# Tuning an antibody Fv against a plant C2 domain protein

One glutamate stands out on this target, a C2 domain-containing protein from flowering plants (Mesangiospermae). It sits on a strand, where the starting antibody hydrogen-bonds to it from both CDR-H1 and CDR-H2. The structures here are computed, and every reported effect comes from a prediction rather than a measurement.

Target: MPQGKLQVVLVSAKGLENTDFLCNMDPYVLLTCRTQEQKSSVASGKGSEPEWNEDFIFNISEGASELALKIMDSDAGSQDDFVGEVAIPLEPVFIERNIPLTPYTVVKDGEYRGEIKFGLTFTPEERESRDFEVEESFGGWKQSSYTD

Starting Fv: VH: QVQLVQSGGEVKKPGASVKVSCKASGYTLTTGHVSWVRQAPGQGLEWMGWISPAWEEANYEQKFQGRVTMTTDTSTGTAYMELRSLTSDDTAVYYCAREIVNASYAVPVIYLGVWGQGTTVTVSS VL: DIQLTQSPDSLAVSLGERATINCKSSQSRSSKRYLGINLAWYQQKPGQPPKLLIYWAKKRASGVPDRFSGSGSGTDFTLTISSLQAEDVAVYYCQQHYLGKMTFGGGTKVDIK

Predicted complex (target, then binder):
Amino acid sequence: MPQGKLQVVLVSAKGLENTDFLCNMDPYVLLTCRTQEQKSSVASGKGSEPEWNEDFIFNISEGASELALKIMDSDAGSQDDFVGEVAIPLEPVFIERNIPLTPYTVVKDGEYRGEIKFGLTFTPEERESRDFEVEESFGGWKQSSYTD
Amino acid sequence: QVQLVQSGGEVKKPGASVKVSCKASGYTLTTGHVSWVRQAPGQGLEWMGWISPAWEEANYEQKFQGRVTMTTDTSTGTAYMELRSLTSDDTAVYYCAREIVNASYAVPVIYLGVWGQGTTVTVSS
Amino acid sequence: DIQLTQSPDSLAVSLGERATINCKSSQSRSSKRYLGINLAWYQQKPGQPPKLLIYWAKKRASGVPDRFSGSGSGTDFTLTISSLQAEDVAVYYCQQHYLGKMTFGGGTKVDIK
């Protein structure tokens, strides 16, 4: 597992469909890598096509294998609603160093809930060797909609 | 239950274009990311590219770059693939396929769990 | 670009016997975990579209019988049919995904001997 800095460039989302609402939502994103959690601004008044254009930096150490994004709808005076989520493996960016802006499918309850666009850049620390690989069992698959 | 229903087979002459449609039945808005895969008679599967319906952005396999256009109409849940400047080498069954809808690893197109029935395109002089 | 080499091109196996299909990936820079996560197997019967059989190298898709199993290490992956049935006559394809690009193997036709 490499060590270094992971930069996430969170740009925008489209098609964030909440069929239970007739009015615009105020989406924000919770980004999680292992024990680190960061929160985007709230995209007020943007509805299903929020724009954030925000950067997030995570410290990468042993055990960091995926990035999870959880999209929430902010509601003053009541509990925020869950819109959908995406999780991706990080190994490609550890190898390729830069993954350009890519649209990722947002899922809730086993259903498509739009797409979220972000990019990844990994800046390694010079003391980490990529020649060693930790053997792990296959797994980590889950259905985000129903199991949560 | 979601099914992908493709347009009917077509016979084309060399130099023409073909446009194949792929519609999600029983669900009005979403097919997720859609891949197009073709199969020449007696041959294997060949990935042509995929499209994001939200941005209508496509990623084409290099072989098809410049000859293929993939589009979507999210209001009808329909994806389209147009292949231009046809030759006899383009005779094949064309499939649309979409990813399994789950978020464990949101790398699009990794798991093609729902496939259309295929559209036979025959290019003959 | 990733290339997937399947072997053999075809095989004939007696009913109830084991069928073994191999798939080799040209991608060597990734860990064996990541290569396995991105490897899938499809079954295609004559006149039908492909059907997802195995994903993550060894996880059976819903409704796939226990006689199908996947395995693999590094760049070498295997699909095994432990006891071939008549309905298993098909062409089998491996598929690997990397950074938005998808590659299929050339296919392996399985027939009854």
């Amino acid at each position: 597992m490499p060590q270094g800095k992971l930069q996430v460039v969170l740009v925008s989302a489209k098609g964030l469909e909440n069929t239970d609402f007739l009015c615009n939502m105020d989406p924000y994103v919770l980004l999680t890598c292992r024990t680190q959690e960061q929160k985007s601004s709230v995209a007020s008044g943007k509805g299903s096509e929020p724009e954030w254009n925000e950067d997030f930096i995570f410290n990468i150490s042993e055990g960091a294998s995926e990035l999870a994004l959880k999209i929430m709808d902010s509601d003053a005076g009541s509990q925020d609603d869950f819109v959908g989520e995406v999780a991706i493996p990080l190994e490609p960016v550890f190898i390729e160093r830069n993954i350009p802006l890519t649209p990722y499918t947002v899922v809730k309850d086993g259903e498509y809930r739009g797409e979220i666009k972000f990019g990844l850049t990994f800046t390694p620390e010079e003391r980490e060797s990529r020649d060693f690989e930790v053997e792990e069992s296959f797994g980590g698959w889950k259905q985000s909609s129903y199991t949560d | 239950q979601v099914q992908l229903v493709q347009s009917g087979g077509e016979v084309k002459k060399p130099g023409a274009s073909v446009k194949v449609s792929c519609k999600a039945s029983g669900y009005t808005l979403t097919t997720g990311h859609v891949s197009w895969v073709r199969q020449a008679p007696g041959q294997g599967l060949e990935w042509m590219g995929w499209i994001s319906p939200a941005w209508e952005e496509a990623n084409y396999e290099q072989k098809f770059q410049g000859r293929v256009t993939m589009t979507t109409d999210t209001s009808t849940g329909t994806a389209y693939m147009e292949l231009r400047s046809l030759t006899s080498d383009d005779t094949a069954v064309y499939y649309c396929a979409r990813e399994i809808v789950n978020a464990s690893y949101a790398v699009p197109v990794i798991y093609l769990g729902v496939w259309g029935q295929g559209t036979t395109v025959t290019v003959s002089s | 670009d990733i290339q997937l080499t399947q072997s053999p091109d075809s095989l004939a196996v007696s009913l109830g016997e084991r069928a073994t299909i191999n798939c080799k990936s040209s991608q060597s820079r990734s860990s064996k975990r990541y290569l396995g996560i991105n490897l899938a197997w499809y079954q295609q019967k004559p006149g039908q579209p492909p059907k997802l059989l195995i994903y993550w190298a060894k996880k059976r898709a819903s409704g796939v019988p226990d006689r199908f199993s996947g395995s693999g290490s590094g760049t070498d992956f295997t699909l095994t049919i432990s006891s071939l049935q008549a309905e298993d006559v098909a062409v089998y394809y491996c598929q690997q995904h990397y950074l938005g690009k998808m590659t299929f193997g050339g296919g392996t036709k399985v027939d009854i001997k």

Binder residues carry H: for the heavy chain or L: for the light chain, and target residues have no prefix. Numbering is sequential along each chain. The parent sequence is the best design so far.

## 1. L:Y34D

L:Y34 in CDR-L1 lies against P89, E91 and P92. The binder bearing L:Y34D is predicted to fall far short of the parent sequence. No reliable pose emerges, but the change probably both uncovers the prolines and puts a negative charge beside E91.

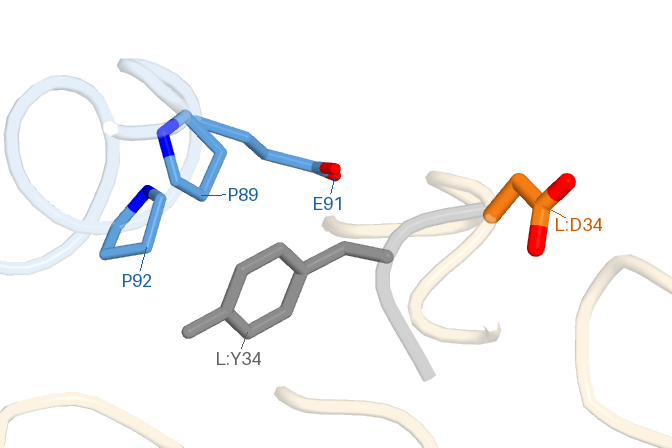
L:Y34D near P89, E91 and P92, with the old side chain gray, the new one orange and target residues blue. These views use one predicted model apiece and draw its polar contacts as dashes; the text follows the consensus of the predictions, so the two can differ.

## 2. H:A54D + L:Y55H

H:A54 in CDR-H2 touches K14 and E115 and hydrogen-bonds to E115 through its backbone. Framework residue L:Y55 has no consistent target contact. Following these changes, the binder is expected to bind far less tightly. It cannot be placed with confidence. Repulsion between the aspartate and E115 is plausible, though neither change is tested alone.

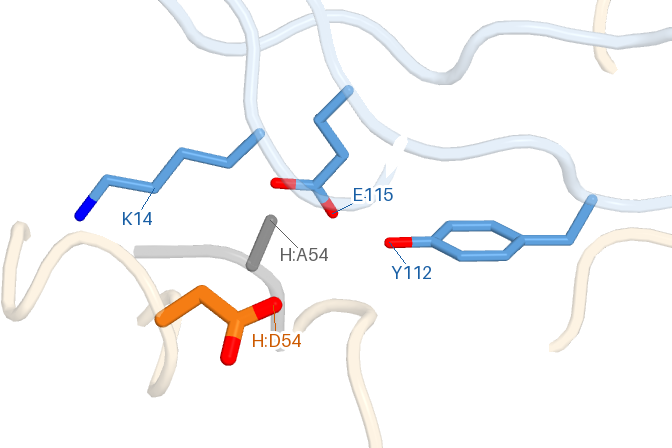
H:A54D with K14, Y112 and E115.

## 3. H:P53F + H:Y105F

H:P53 in CDR-H2 rests on Y112, and H:Y105 in CDR-H3 on P89. In this mutant, predicted binding is diminished. H:F53 finds no lasting partner, H:F105 only grazes A87, and the pose shifts, costing CDR-H2 some packing despite new contacts elsewhere. The proline may help shape that loop, but either change could be responsible.

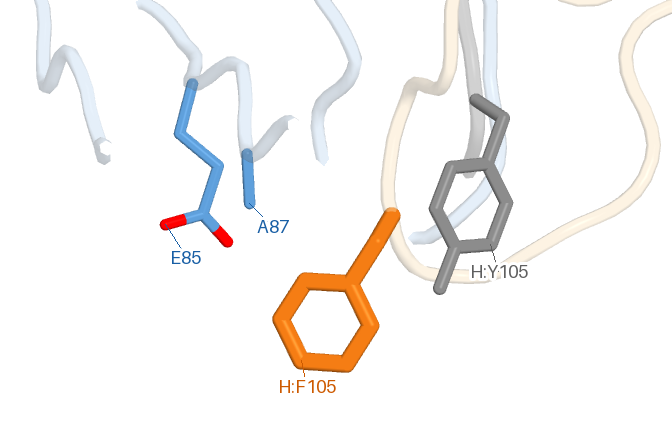
H:Y105F near E85 and A87, with the old binder overlaid on the new pose.

## 4. H:P108Y

H:P108 in CDR-H3 contacts Y104. Should H:P108Y be adopted, the target is predicted to be held more tightly. The tyrosine reaches V86, I88, Y104 and T105, and its backbone hydrogen-bonds to that of A87. The ring likely fills a largely hydrophobic patch, and replacing proline also frees a backbone NH for pairing. This variant becomes the parent sequence.

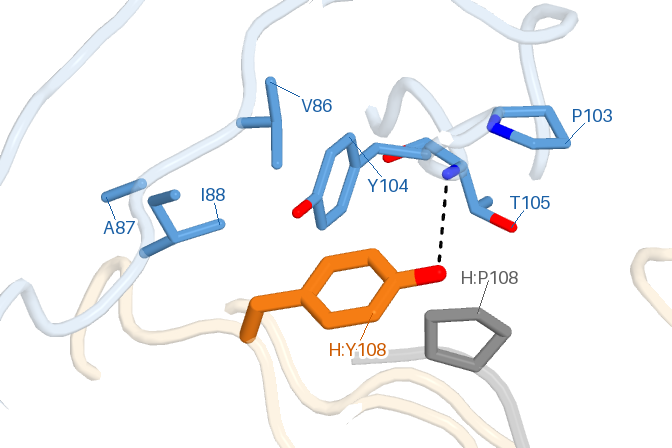
H:P108Y among V86, A87, I88, Y104 and T105, with the old binder overlaid on the new pose.

## 5. H:G32I + L:S31T

H:G32 in CDR-H1 brushes Y112, while L:S31 in CDR-L1 hydrogen-bonds to E91 through its backbone and side chain. This variant is expected to bind much less tightly than the parent sequence. H:I32 packs against Y112, and L:T31 touches E91 without those bonds. The pose moves, and CDR-H2 loses some packing on P103, E115 and I116. Bulk in place of glycine may displace the neighboring loop, although the effects cannot be separated.

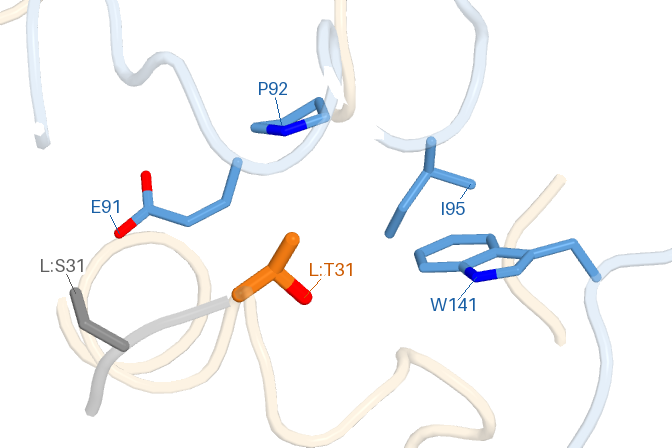
L:S31T near E91, P92 and I95, with the old binder overlaid on the new pose.

## 6. H:S104F

H:S104 in CDR-H3 makes no persistent target contact. H:S104F has essentially no effect on predicted binding. The phenylalanine finds no partner either, so its hydrophobic surface presumably goes unused. The serine stays.

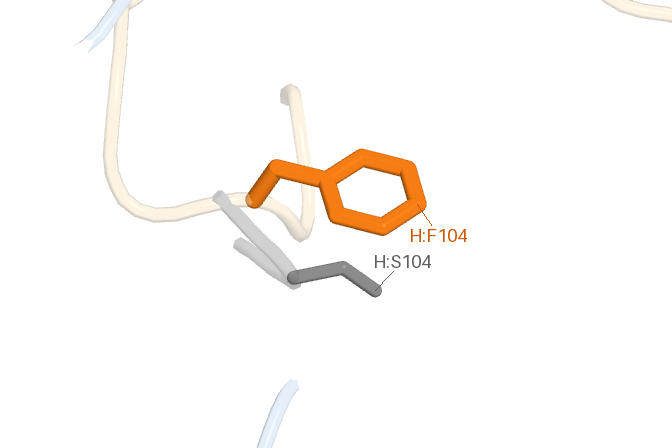
H:S104F, with no target residue near enough to show.

## 7. H:S52K

H:S52 in CDR-H2 sits against P103 and hydrogen-bonds to E115. The binder bearing H:S52K is predicted to underperform the parent sequence by a wide margin. Lysine still touches P103, but the bond to E115 disappears, no salt bridge replaces it, and the pose shifts. Its charge looks complementary, yet it is probably too long for this space.

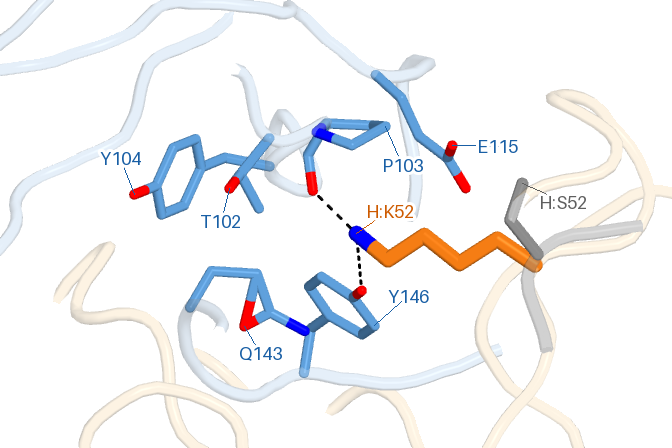
H:S52K near P103, Y104 and E115, with the old binder overlaid on the new pose.

## 8. H:W55F + H:Y105Q

H:W55 in CDR-H2 covers S12, A13, K14, P103, E115, I116 and K117. H:Y105 has no stable contact in the current parent sequence. Following these changes, the binder is expected to bind more tightly.

H:F55 keeps the tryptophan's contacts except S12 and I116, and H:Q105 stays unengaged. As the pose adjusts, L:R29 gains a hydrogen bond to the backbone of I95. A smaller ring may let the Fv settle better, but the credit belongs to the pair. Both join H:P108Y in the parent sequence.

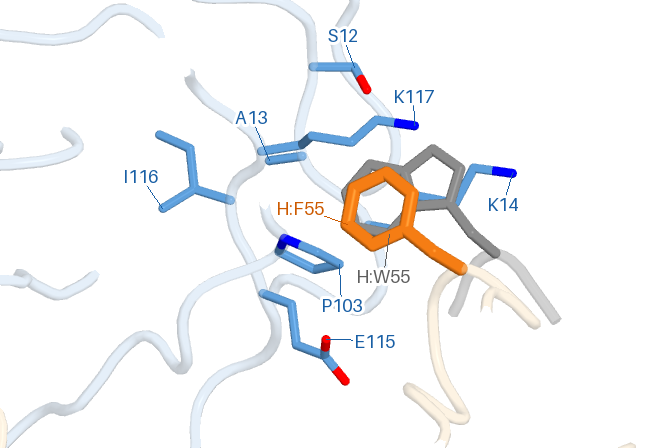
H:W55F with S12, A13, K14, P103, E115, I116 and K117.

## 9. H:A106S

H:A106 in CDR-H3 skims E66 and A87. In this mutant, predicted binding is preserved. Serine makes only glancing contact with E66, and L:Y98 loses its packing on P92. The position seems too peripheral for a hydroxyl to matter, and the change is not kept.

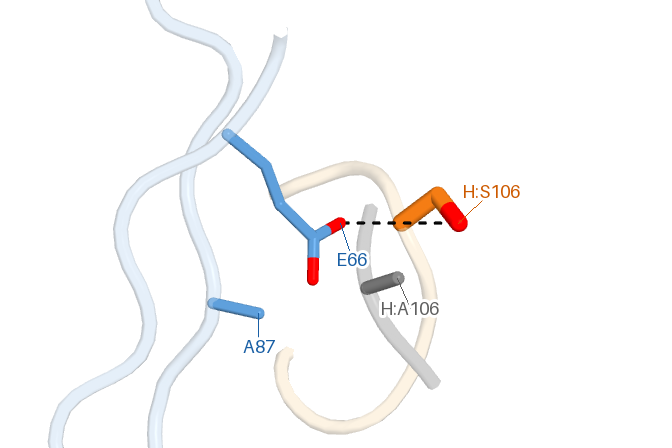
H:A106S beside E66 and A87.

## 10. L:K32R

L:K32 in CDR-L1 just reaches Y146. Should L:K32R be adopted, the target is predicted to be held about equally tightly. The pose shifts and arginine settles on no target residue, suggesting that this side chain contributes little. The lysine remains.

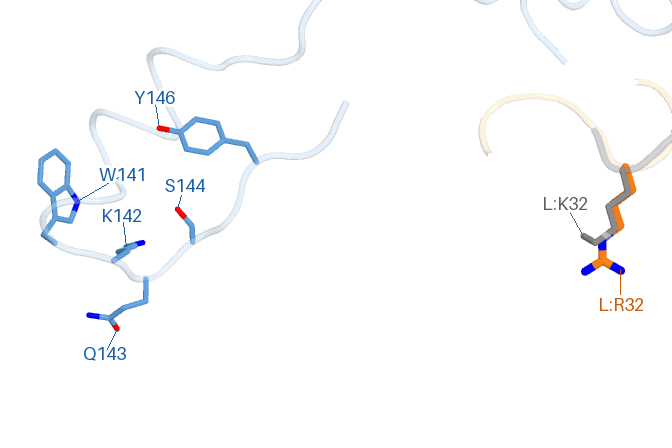
L:K32R near W141, K142, Q143, S144 and Y146.

## 11. H:G32D + L:Y98F

H:G32 lightly touches T105 and Y112. L:Y98 in CDR-L3 lies on P92 and E96 and hydrogen-bonds to E96. This variant is expected to bind less tightly than the parent sequence. L:F98 loses that bond but adds contact with I95. H:D32 only brushes Y112, while H:T30 loses its packing on Y112 and H:A54 on K14. As in variant 5, replacing the glycine may disturb the heavy-chain loops, though this pair alone cannot show that.

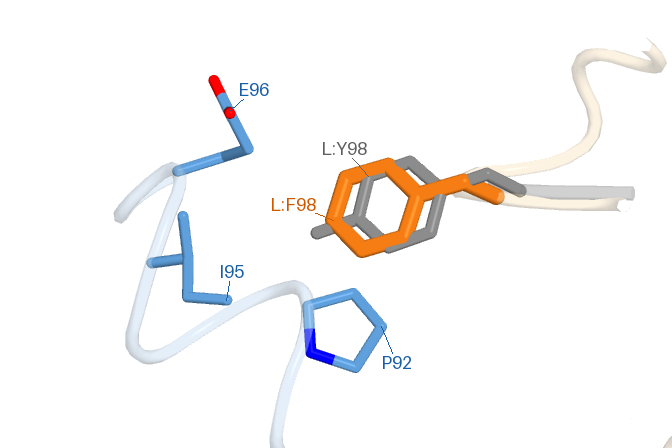
L:Y98F with P92, I95 and E96.

## 12. H:A103P + L:S31L

H:A103 in CDR-H3 contacts V107, and L:S31 hydrogen-bonds to E91. Together, the changes have little effect on predicted binding, and neither is kept. H:P103 grazes D109 and G110, while L:L31 packs against E91 and I95 in a shifted pose that takes L:R29 off I95. The new packing may offset the lost hydrogen bonds. Since the bonds to E91 look dispensable here, H:G32I becomes the stronger suspect in variant 5.

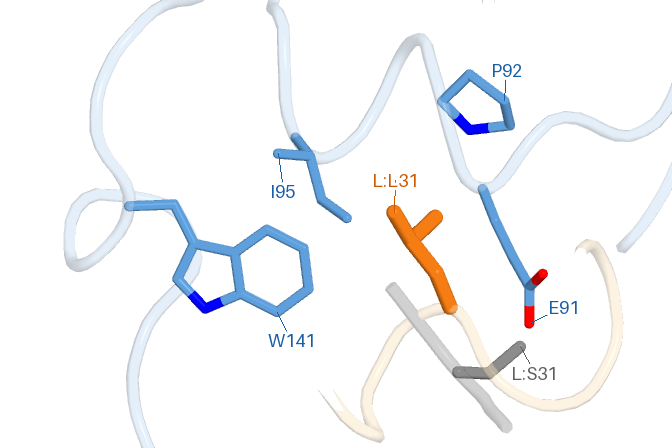
L:S31L near E91, P92, I95 and W141.

## 13. H:A106S + L:Y98F

H:A106 sits at the fringe of E66 and A87, and L:Y98 contacts P92 and bonds to E96. The binder bearing both changes is predicted to perform like the parent sequence, which stays. The serine remains marginal, and L:F98 covers P92, I95 and E96 in a shifted pose. The tyrosine hydroxyl appears optional, which points to H:G32D as the likely problem in variant 11.

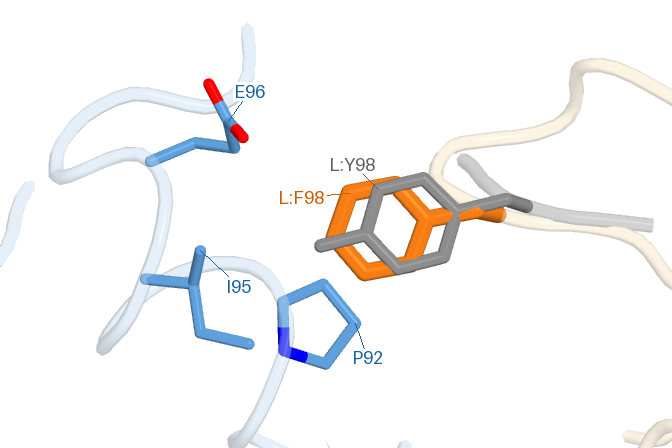
L:Y98F beside P92, I95 and E96.

## 14. L:K32S + L:Y98F

L:K32 brushes Y146, while L:Y98 engages P92 and E96. Following these changes, the binder is expected to bind about as tightly as the parent sequence. The pose moves, L:S32 still grazes Y146, and L:F98 again adds I95, perhaps compensating for its missing hydrogen bond. Neither change is carried forward.

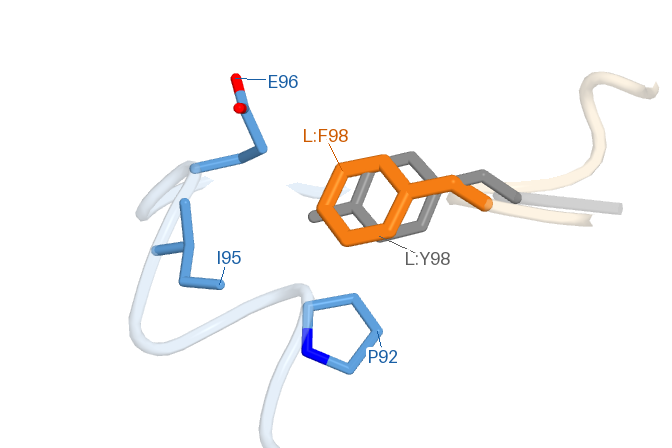
L:Y98F shown against P92, I95 and E96.

## 15. H:A103P

H:A103 rests against V107. With H:A103P alone, predicted binding is preserved. Proline contacts G110 instead, and L:R29 loses its bond to I95. This looks like an even trade of small contacts, and the alanine stays.

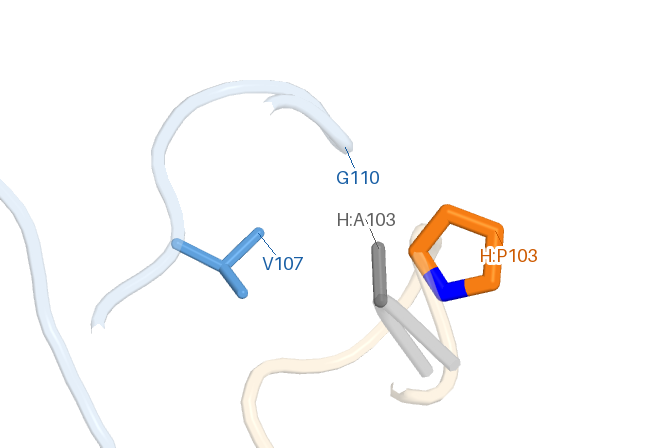
H:A103P with V107 and G110.

## 16. H:H33I + L:K32F

H:H33 in CDR-H1 hydrogen-bonds to E115 and the backbone of P103, and L:K32 skims Y146. Should both changes be adopted, the target is predicted to be held about as tightly as before. H:I33 packs against E115, L:F32 has no regular partner, and H:F55 picks up I116. Packing may make up for the histidine's bonds. The parent sequence stands.

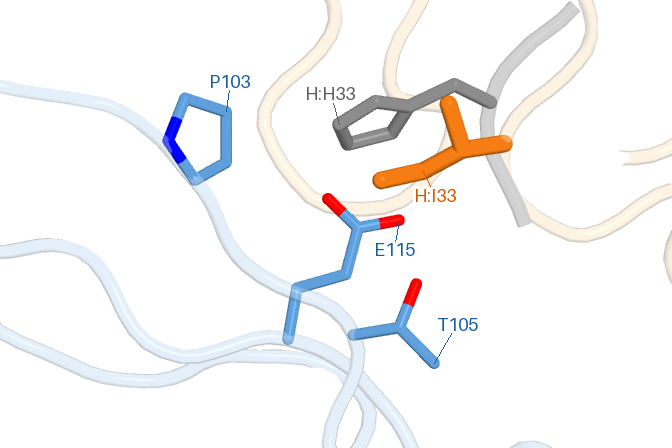
H:H33I near P103, T105 and E115.

## The resulting design

The best design carries H:W55F + H:Y105Q + H:P108Y. It is predicted to bind far better than the starting Fv, with a confidently modelled interface.

Final Fv: VH: QVQLVQSGGEVKKPGASVKVSCKASGYTLTTGHVSWVRQAPGQGLEWMGWISPAFEEANYEQKFQGRVTMTTDTSTGTAYMELRSLTSDDTAVYYCAREIVNASQAVYVIYLGVWGQGTTVTVSS VL: DIQLTQSPDSLAVSLGERATINCKSSQSRSSKRYLGINLAWYQQKPGQPPKLLIYWAKKRASGVPDRFSGSGSGTDFTLTISSLQAEDVAVYYCQQHYLGKMTFGGGTKVDIK

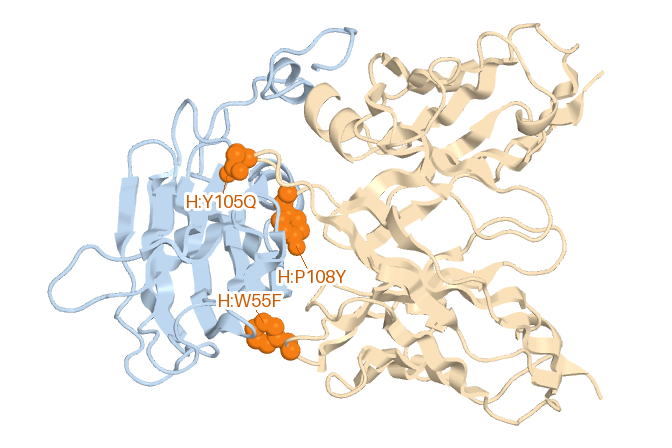
The final complex, with the target pale blue, the binder pale orange and side chains that differ from the start as orange spheres.

## What this target wants

Around E115 and P103, the predictions favor a close-fitting CDR-H2: a small hydrogen-bond donor at H:52, alanine at H:54 and an aromatic ring at H:55, with H:E57 forming a salt bridge to K117. Phenylalanine is preferred at H:55, at least alongside H:Q105. On the strands bearing V86, I88 and Y104, they favor tyrosine at H:108, the only gain traced to a single change.

Around the P92 helix, the favored light chain offers rings and nonpolar surface: tyrosine at L:34, tyrosine or phenylalanine at L:98, and the leucine at L:99, which is never varied. The hydrogen bonds of H:H33, L:S31 and L:Y98 seem exchangeable for packing, and the changes tried at H:103, H:104, H:106 and L:32 make little difference.

The predictions argue against aspartate at L:34 and lysine at H:52. With less certainty, because the changes come in pairs, they also disfavor an acid at H:54, a bulky ring at H:53 and replacing the glycine at H:32.